# Editing a minibinder against a lytic transglycosylase

The binder covers a face of β-strands and adjoining loops on a lytic transglycosylase from Pseudomonadota, a surface where hydrophobic patches lie among charged side chains. The 93-residue minibinder rests its second and third helices against it. All structures and binding effects here are computational predictions, not measurements.

Target sequence: MSELIRYCKKWFIMKKIAIDPLSEAQALEMHVSGGSYTALVEGGDYPACFIECLLDTKMIGVGFLDVRGREYLTYQFRILSETQLFLSMATYREFDGEGDRVLSGDSYIFKENGELYIRHSHMSPHALEEAQSTFDPAGNYEAFPAFGDYSSLTKVER

Starting binder: MSEEEEEEEIKELKEEFRKMEKEVEELIKEMEKEGIAPEEVKELKVIFKQLKKDFKKADEREEFENLLFRIEEIFDYLKMLRKAAKKKRKKKK

This is the structural model for those sequences.
């Protein structure tokens, strides 16, 4: 099943709009030249997710949007080389009701040496819990994406 | 909620964001100077810069509430990394 992908310079999270639409040719130019662009995977009223390719800063971010356009999961990939990425951070958010107010969040920092830092936060009442653990880093490596094919980066289950 | 009450809440949220912005900037500066978690700091710094740009373009209460939560996420990440690094240095002694 093919997915419809649109391109822009930026997905403005707070206002839930795409800024500066790009043609496929313009986005491809950014991809091969090491610039920056955003891919939007089509969903309902909002993209299902957006992929921020910040190649000039060695980062690729993925934001997953719910039916109301709220970013409930964020992945941050570190670009290690021309062929390899490492998932370095993941953030999960729960929202209060139907608005954009965040109720709680779970945050993970993954290090290539197998160290894992975990943070859980609540906003009502405000509370913060932190933990350190270990994990097998082999599952956090991904191939650098070919233009137009971001499916390896948009897996919600990891 | 009246328009005046919403404008006052937005003003308070903006002030909180600017206060947190300074704290994040100071923490990043400290961590860069001491070489603490350099790869993570580099990534969080990019995210922080994007958040500051978004703050300048926001104008609704819920947008500022979201911005404030996100800058607090960054601050807490940095503090967690600093705390962990300092514990490792003490255990070596």
């Amino acid at each position: 099943m093919s997915e419809l992908i649109r391109y822009c310079k930026k997905w403005f999270i707070m206002k839930k709009i795409a800024i500066d639409p790009l043609s496929e040719a313009q986005a491809l130019e950014m991809h091969v030249s090491g610039g920056s662009y955003t891919a939007l995977v089509e969903g309902g009223d909002y993209p299902a997710c957006f992929i921020e390719c910040l190649l000039d800063t060695k980062m690729i971010g993925v934001g997953f949007l719910d039916v109301r356009g709220r970013e409930y999961l964020t992945y941050q990939f570190r670009i290690l080389s021309e062929t390899q990425l490492f998932l370095s951070m993941a953030t999960y958010r729960e929202f209060d009701g139907e608005g954009d107010r965040v109720l709680s969040g779970d945050s993970y920092i993954f290090k290539e040496n197998g160290e894992l830092y975990i943070r859980h936060s609540h906003m009502s009442p405000h509370a913060l819990e932190e933990a350190q653990s270990t994990f097998d880093p082999a599952g956090n490596y991904e191939a650098f994406p070919a233009f137009g094919d971001y499916s390896s980066l948009t897996k919600v289950e990891r | 909620m009246s328009e005046e009450e919403e404008e006052e809440e937005i003003k308070e949220l903006k002030e909180e964001f600017r206060k947190m912005e300074k704290e994040v900037e100071e923490l990043i500066k400290e961590m860069e100077k001491e070489g603490i978690a350099p790869e993570e700091v580099k990534e969080l710094k990019v995210i922080f810069k994007q958040l500051k740009k978004d703050f300048k373009k926001a104008d609704e209460r819920e947008e500022f509430e979201n911005l404030l939560f996100r800058i607090e996420e960054i601050f807490d990440y940095l503090k967690m990394l600093r705390k962990a690094a300092k514990k490792k240095r003490k255990k070596k002694k």

Target residues are always labelled as such; all others are the binder's. Each mutant is built on and compared with the parent sequence, the best design so far.

## A58->G and E62->D

Change: A58->G and E62->D. Predicted effect on the binder's hold on the target: looser. Loop position 58 makes no lasting contact either way, while shortening E62 on helix 3 removes a close approach to the like-charged target D100. These contacts do not explain the loss, though glycine may loosen the loop, and aspartate suits helices poorly. Both edits are dropped.

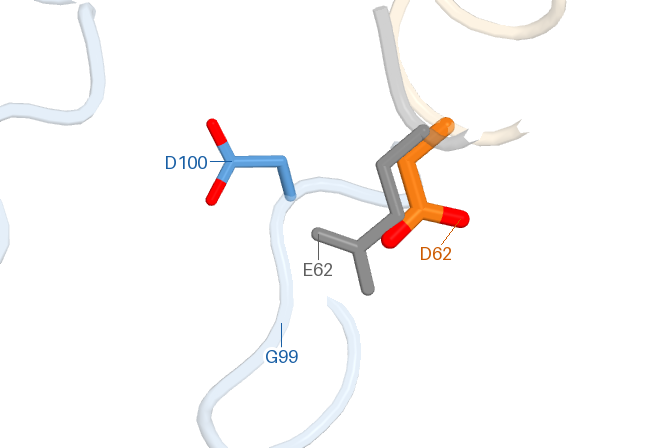
E62->D near target G99 and D100, with the old side chain gray, the new one orange and target residues blue. Dashes in these pictures mark polar contacts in a single prediction; some don't hold up in repeat predictions, and the text doesn't count them.

## E43->L and L51->A

With E43->L and L51->A in place, the modelled binder underperforms the parent sequence. On helix 2, E43 forms a salt bridge with target R78 and a hydrogen bond to target S88. Leucine sits against target Q76, S88 and M89 but can make neither bond, and E40 also loses its bridge to target R78. Breaking this polar network probably matters, although trimming L51, which grazes target M14, may contribute. Neither edit is kept.

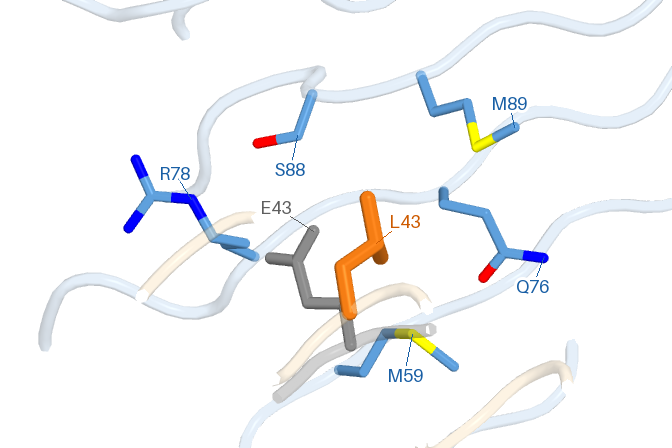
E43->L among target M59, Q76, R78, S88 and M89.

## E65->Y and A84->N

If E65->Y with A84->N is tested, it is predicted to come out far behind the parent sequence, which stays. Before the edits, E65 brushes target R101 and A84 rests against target Y117. The mutant cannot be placed reliably on the target, so its contacts cannot tell us which helix 3 edit is responsible.

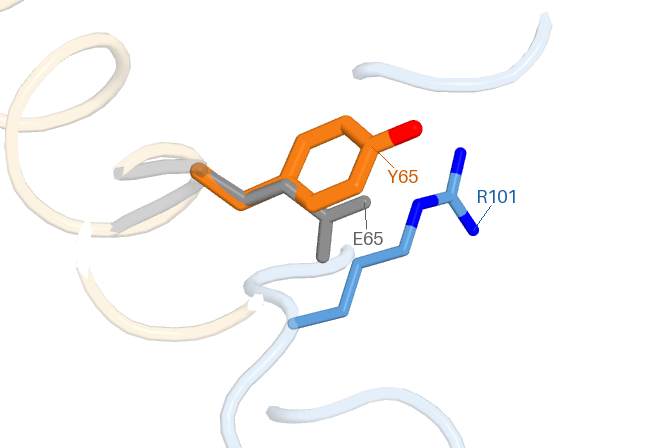
E65->Y near target R101, with the mutant laid onto the parent's pose.

## E39->K and K42->H

Change: E39->K and K42->H. Predicted hold: tighter. On helix 2, K39 preserves the contact with target R78 and adds a salt bridge to target E112. H42 hydrogen-bonds to the backbone of target T57, where lysine has no regular partner. Either new bond could account for the gain, and both edits enter the parent sequence.

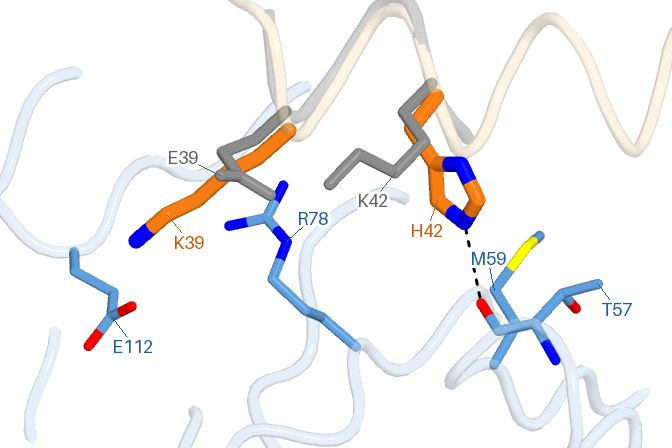
E39->K and K42->H with target T57, M59, R78 and E112.

## V46->K and D76->E

With V46->K and D76->E in place, the binder is predicted to fall far short of the parent sequence. V46 on helix 2 nestles against target T57 and M59, and D76 on helix 3 pairs with target R119. No dependable binding arrangement emerges for the mutant. Forcing a charge into valine's snug site is a plausible cause, but the longer acid could also hurt. Both are discarded.

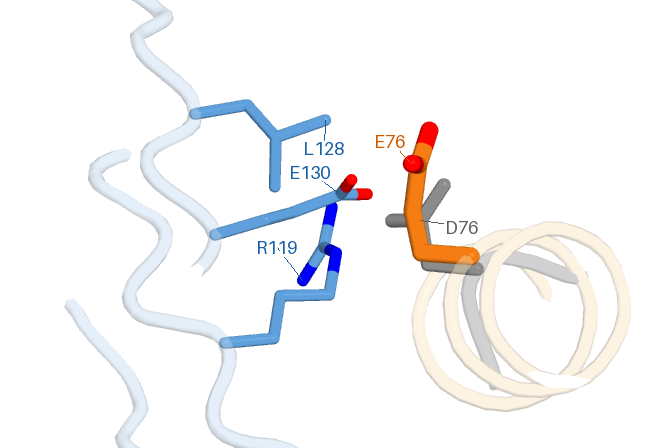
D76->E near target R119, L128 and E130, with the mutant overlaid on the parent's pose.

## R70->Y and E73->G

If R70->Y with E73->G is tested, it is expected to finish level with the parent sequence, which stays. These helix 3 positions give up salt bridges to target E71 and R93, respectively. In return, tyrosine lies against target M14, R93 and V102, and the repulsion between R70 and target R93 disappears. Gains and losses may cancel.

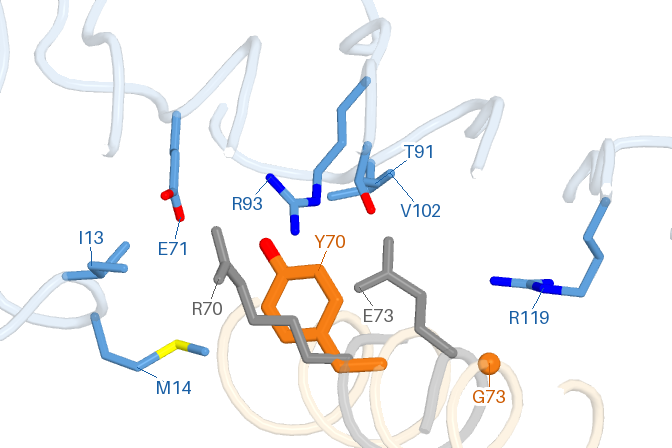
R70->Y and E73->G with target M14, E71, R93, V102 and R119.

## Y77->L and M80->I

Change: Y77->L and M80->I. Computed hold: tighter. On helix 3, leucine forfeits tyrosine's hydrogen bonds to target T91 and the target A90 backbone, but retains target S107 and I109 and reaches target R119. I80 keeps methionine's partners, target Y117, R119 and E130. Compact hydrophobic side chains may fit these strands better, though neither edit can be credited alone. Both join the parent sequence.

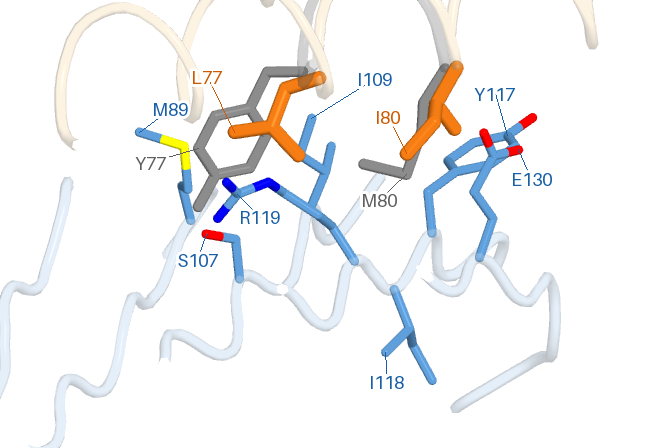
Y77->L and M80->I against target S107, I109, Y117, R119 and E130.

## A37->G and K88->Q

With A37->G and K88->Q in place, the modelled binder matches the parent sequence. Loop residue 37 loses only a faint contact with target K111. Late in helix 3, glutamine replaces the salt bridge to target E115 with a hydrogen bond, apparently an adequate substitute. Neither edit is adopted.

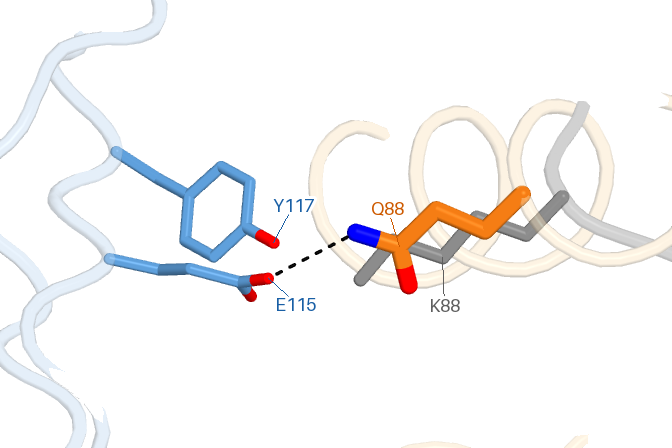
K88->Q beside target E115 and Y117.

## G35->K and Q50->K

If G35->K with Q50->K is tested, the prediction is a tie, so the parent sequence stands. Loop position 35 stays out of the interface. On helix 2, lysine turns a hydrogen bond with target E52 into a salt bridge, whose attraction may be offset by the cost of shedding water.

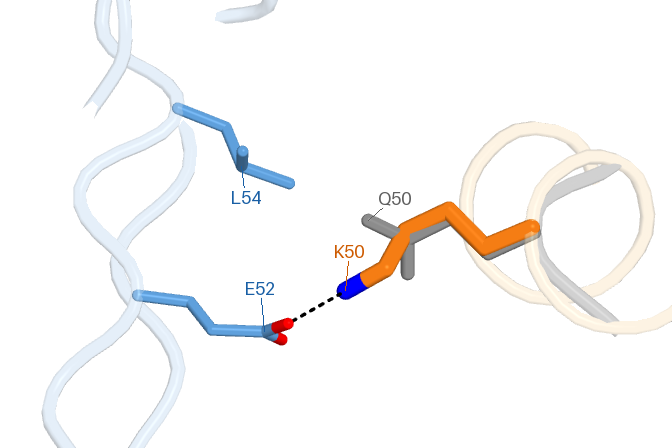
Q50->K beside target E52 and L54.

## K57->L and R61->K

Change: K57->L and R61->K. Predicted hold: neither tighter nor looser. At position 57 on helix 2, leucine leans on target F12 as lysine does, suggesting that this contact needs hydrocarbon more than charge. Position 61 has no lasting partner in either form. The parent sequence stays.

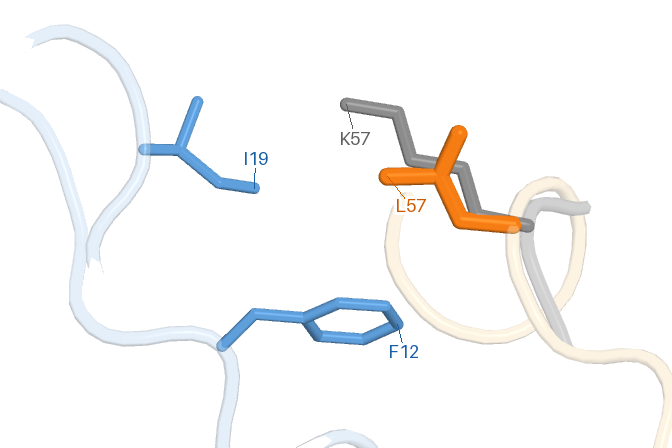
K57->L near target F12 and I19.

## K57->F and L67->A

With K57->F and L67->A in place, predicted binding is on a par with the parent sequence, which is retained. Phenylalanine still meets target F12, and even alanine reaches target M14 from helix 3. Meanwhile D54 trades its bridge with target K10 for hydrogen bonds to the backbone of target I13 and M14, perhaps an even exchange.

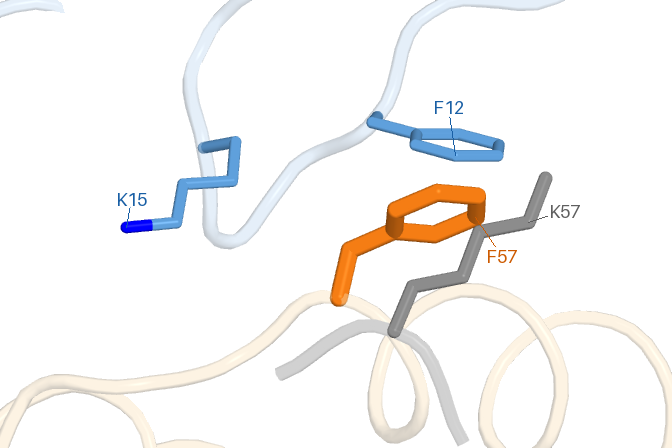
K57->F near target F12 and K15.

## E60->D and E65->Y

If E60->D with E65->Y is tested, it is expected to draw level with the parent sequence, so neither is kept. Loop residue 60 loses a marginal contact with target K15. Y65 settles against target R101, and E62 leaves target D100 to pair with that arginine. Tolerance of tyrosine here points to A84->N in the earlier large loss, although the parent sequence has since changed.

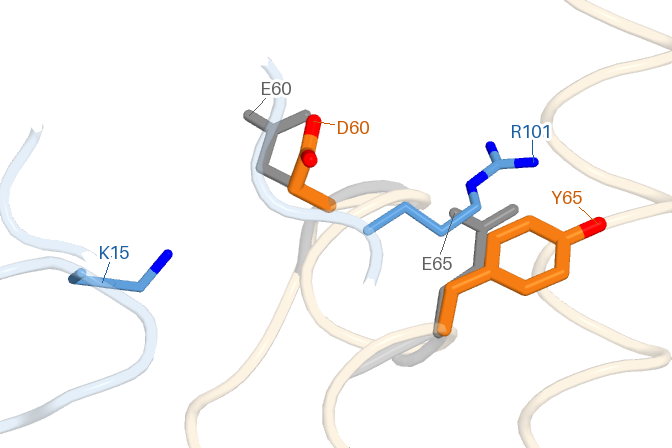
E60->D and E65->Y with target K15 and R101.

## F69->L and E73->W

Change: F69->L and E73->W. Modelled hold: about the same. On helix 3, leucine keeps target V102 and M123 but loses target S104 and G105. Tryptophan sacrifices the bridge to target R93 while spreading across target T91, R93, V102 and R119, which may compensate. The parent sequence is unchanged.

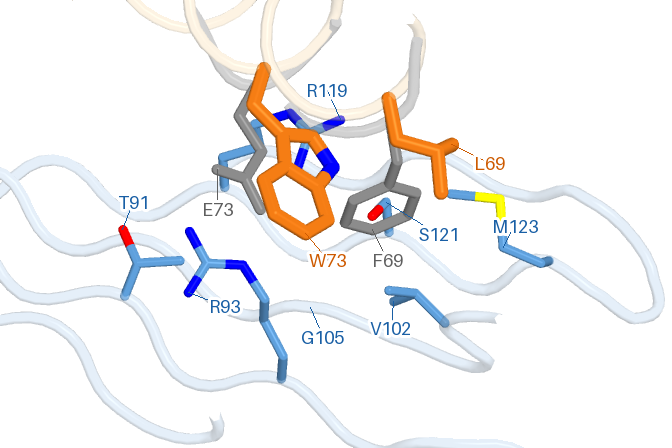
F69->L and E73->W among target T91, R93, V102, R119 and M123.

## L67->V and F69->W

With L67->V and F69->W in place, the binder is predicted to equal the parent sequence. Valine maintains contact with target M14. Tryptophan covers much the same patch as phenylalanine, exchanging target G105 for target S121, so extra bulk seems to add little. Neither edit goes forward.

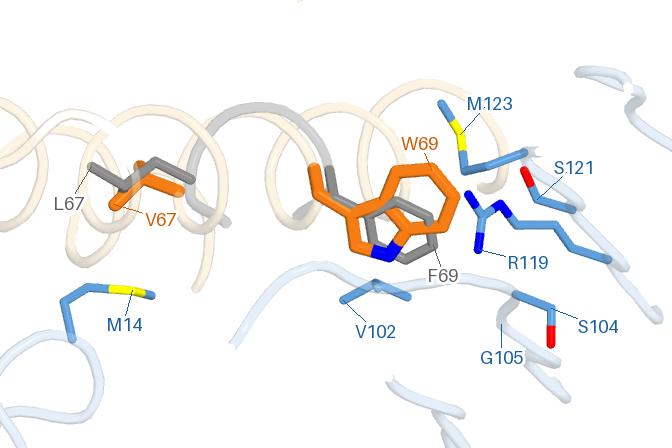
L67->V and F69->W with target M14, V102, S104, S121 and M123.

## N66->T and L67->Y

If N66->T with L67->Y is tested, it is predicted to run even with the parent sequence, which remains. Both helix 3 positions still touch target M14. Threonine adds a hydrogen bond to the target D100 backbone, possibly offset by Q50 losing target E52 and F69 losing target S104 and G105.

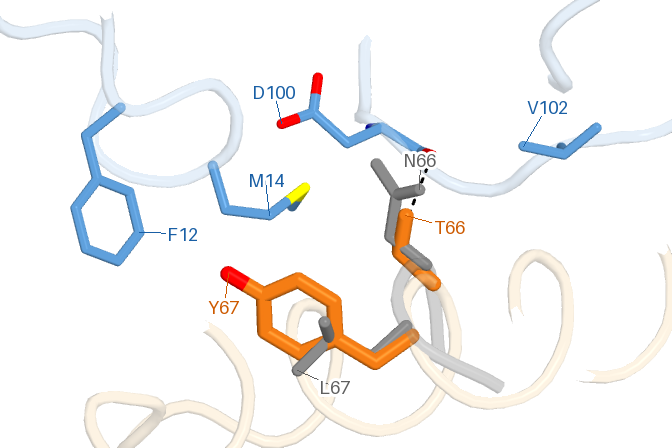
N66->T and L67->Y near target F12, M14, D100 and V102.

## D54->F and F69->M

Change: D54->F and F69->M. Expected hold: essentially unchanged. On helix 2, phenylalanine exchanges a salt bridge with target K10 for broader packing over target K10, F12, I13 and M14. Methionine touches target R93 and V102 but leaves target S104, G105 and M123. These trades may balance, and the parent sequence stays.

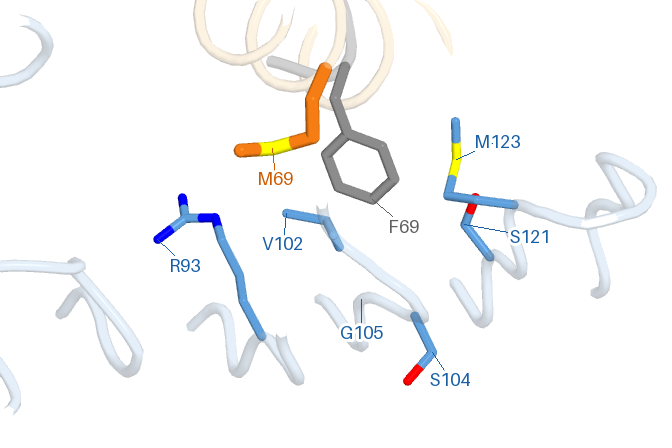
F69->M among target R93, V102, S104, G105 and M123.

## Q50->N and L77->I

With Q50->N and L77->I in place, computed binding matches the parent sequence. The shorter asparagine loses the hydrogen bond to target E52. Isoleucine keeps target S107 and I109 while swapping target R119 for target M89, suggesting that either branched side chain fits. Neither edit is retained.

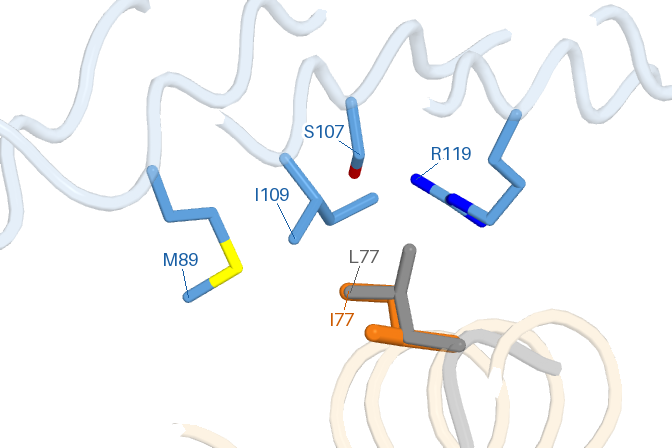
L77->I against target M89, S107, I109 and R119.

## What this target wants from a binder

The best design carries E39->K, K42->H, Y77->L and M80->I, and is predicted to bind better than the start.

Final binder: MSEEEEEEEIKELKEEFRKMEKEVEELIKEMEKEGIAPKEVHELKVIFKQLKKDFKKADEREEFENLLFRIEEIFDLLKILRKAAKKKRKKKK

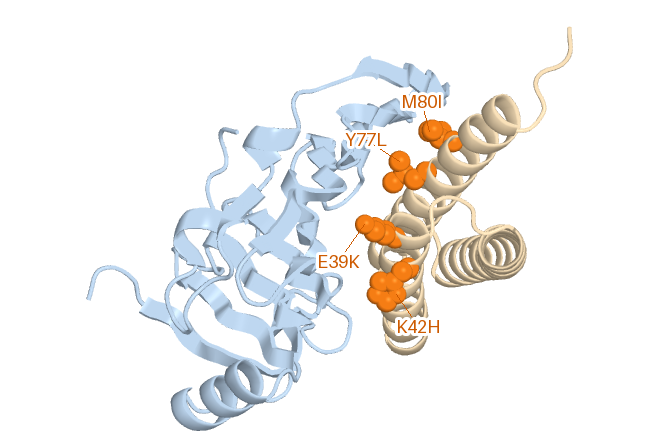
The final complex, with the target pale blue, the binder pale orange and side chains that differ from the start as orange spheres.

On helix 2, the predictions favor a polar network: acidic E40 and E43 at target R78, positive K39 at target E112, and H42 bonding to the target T57 backbone. On helix 3, they favor branched hydrophobic residues at 77 and 80 over target I109 and Y117, with D76 paired to target R119.

Positions 57, 67 and 69 accept varied side chains that maintain packing on target F12, M14 and V102, respectively. An added salt bridge does not by itself guarantee a predicted gain.

The predictions argue against leucine at 43, charge at 46, a larger polar residue at 84, and glycine at 58 combined with aspartate at 62. Because every mutant pairs two edits, these assignments to single positions remain inferences.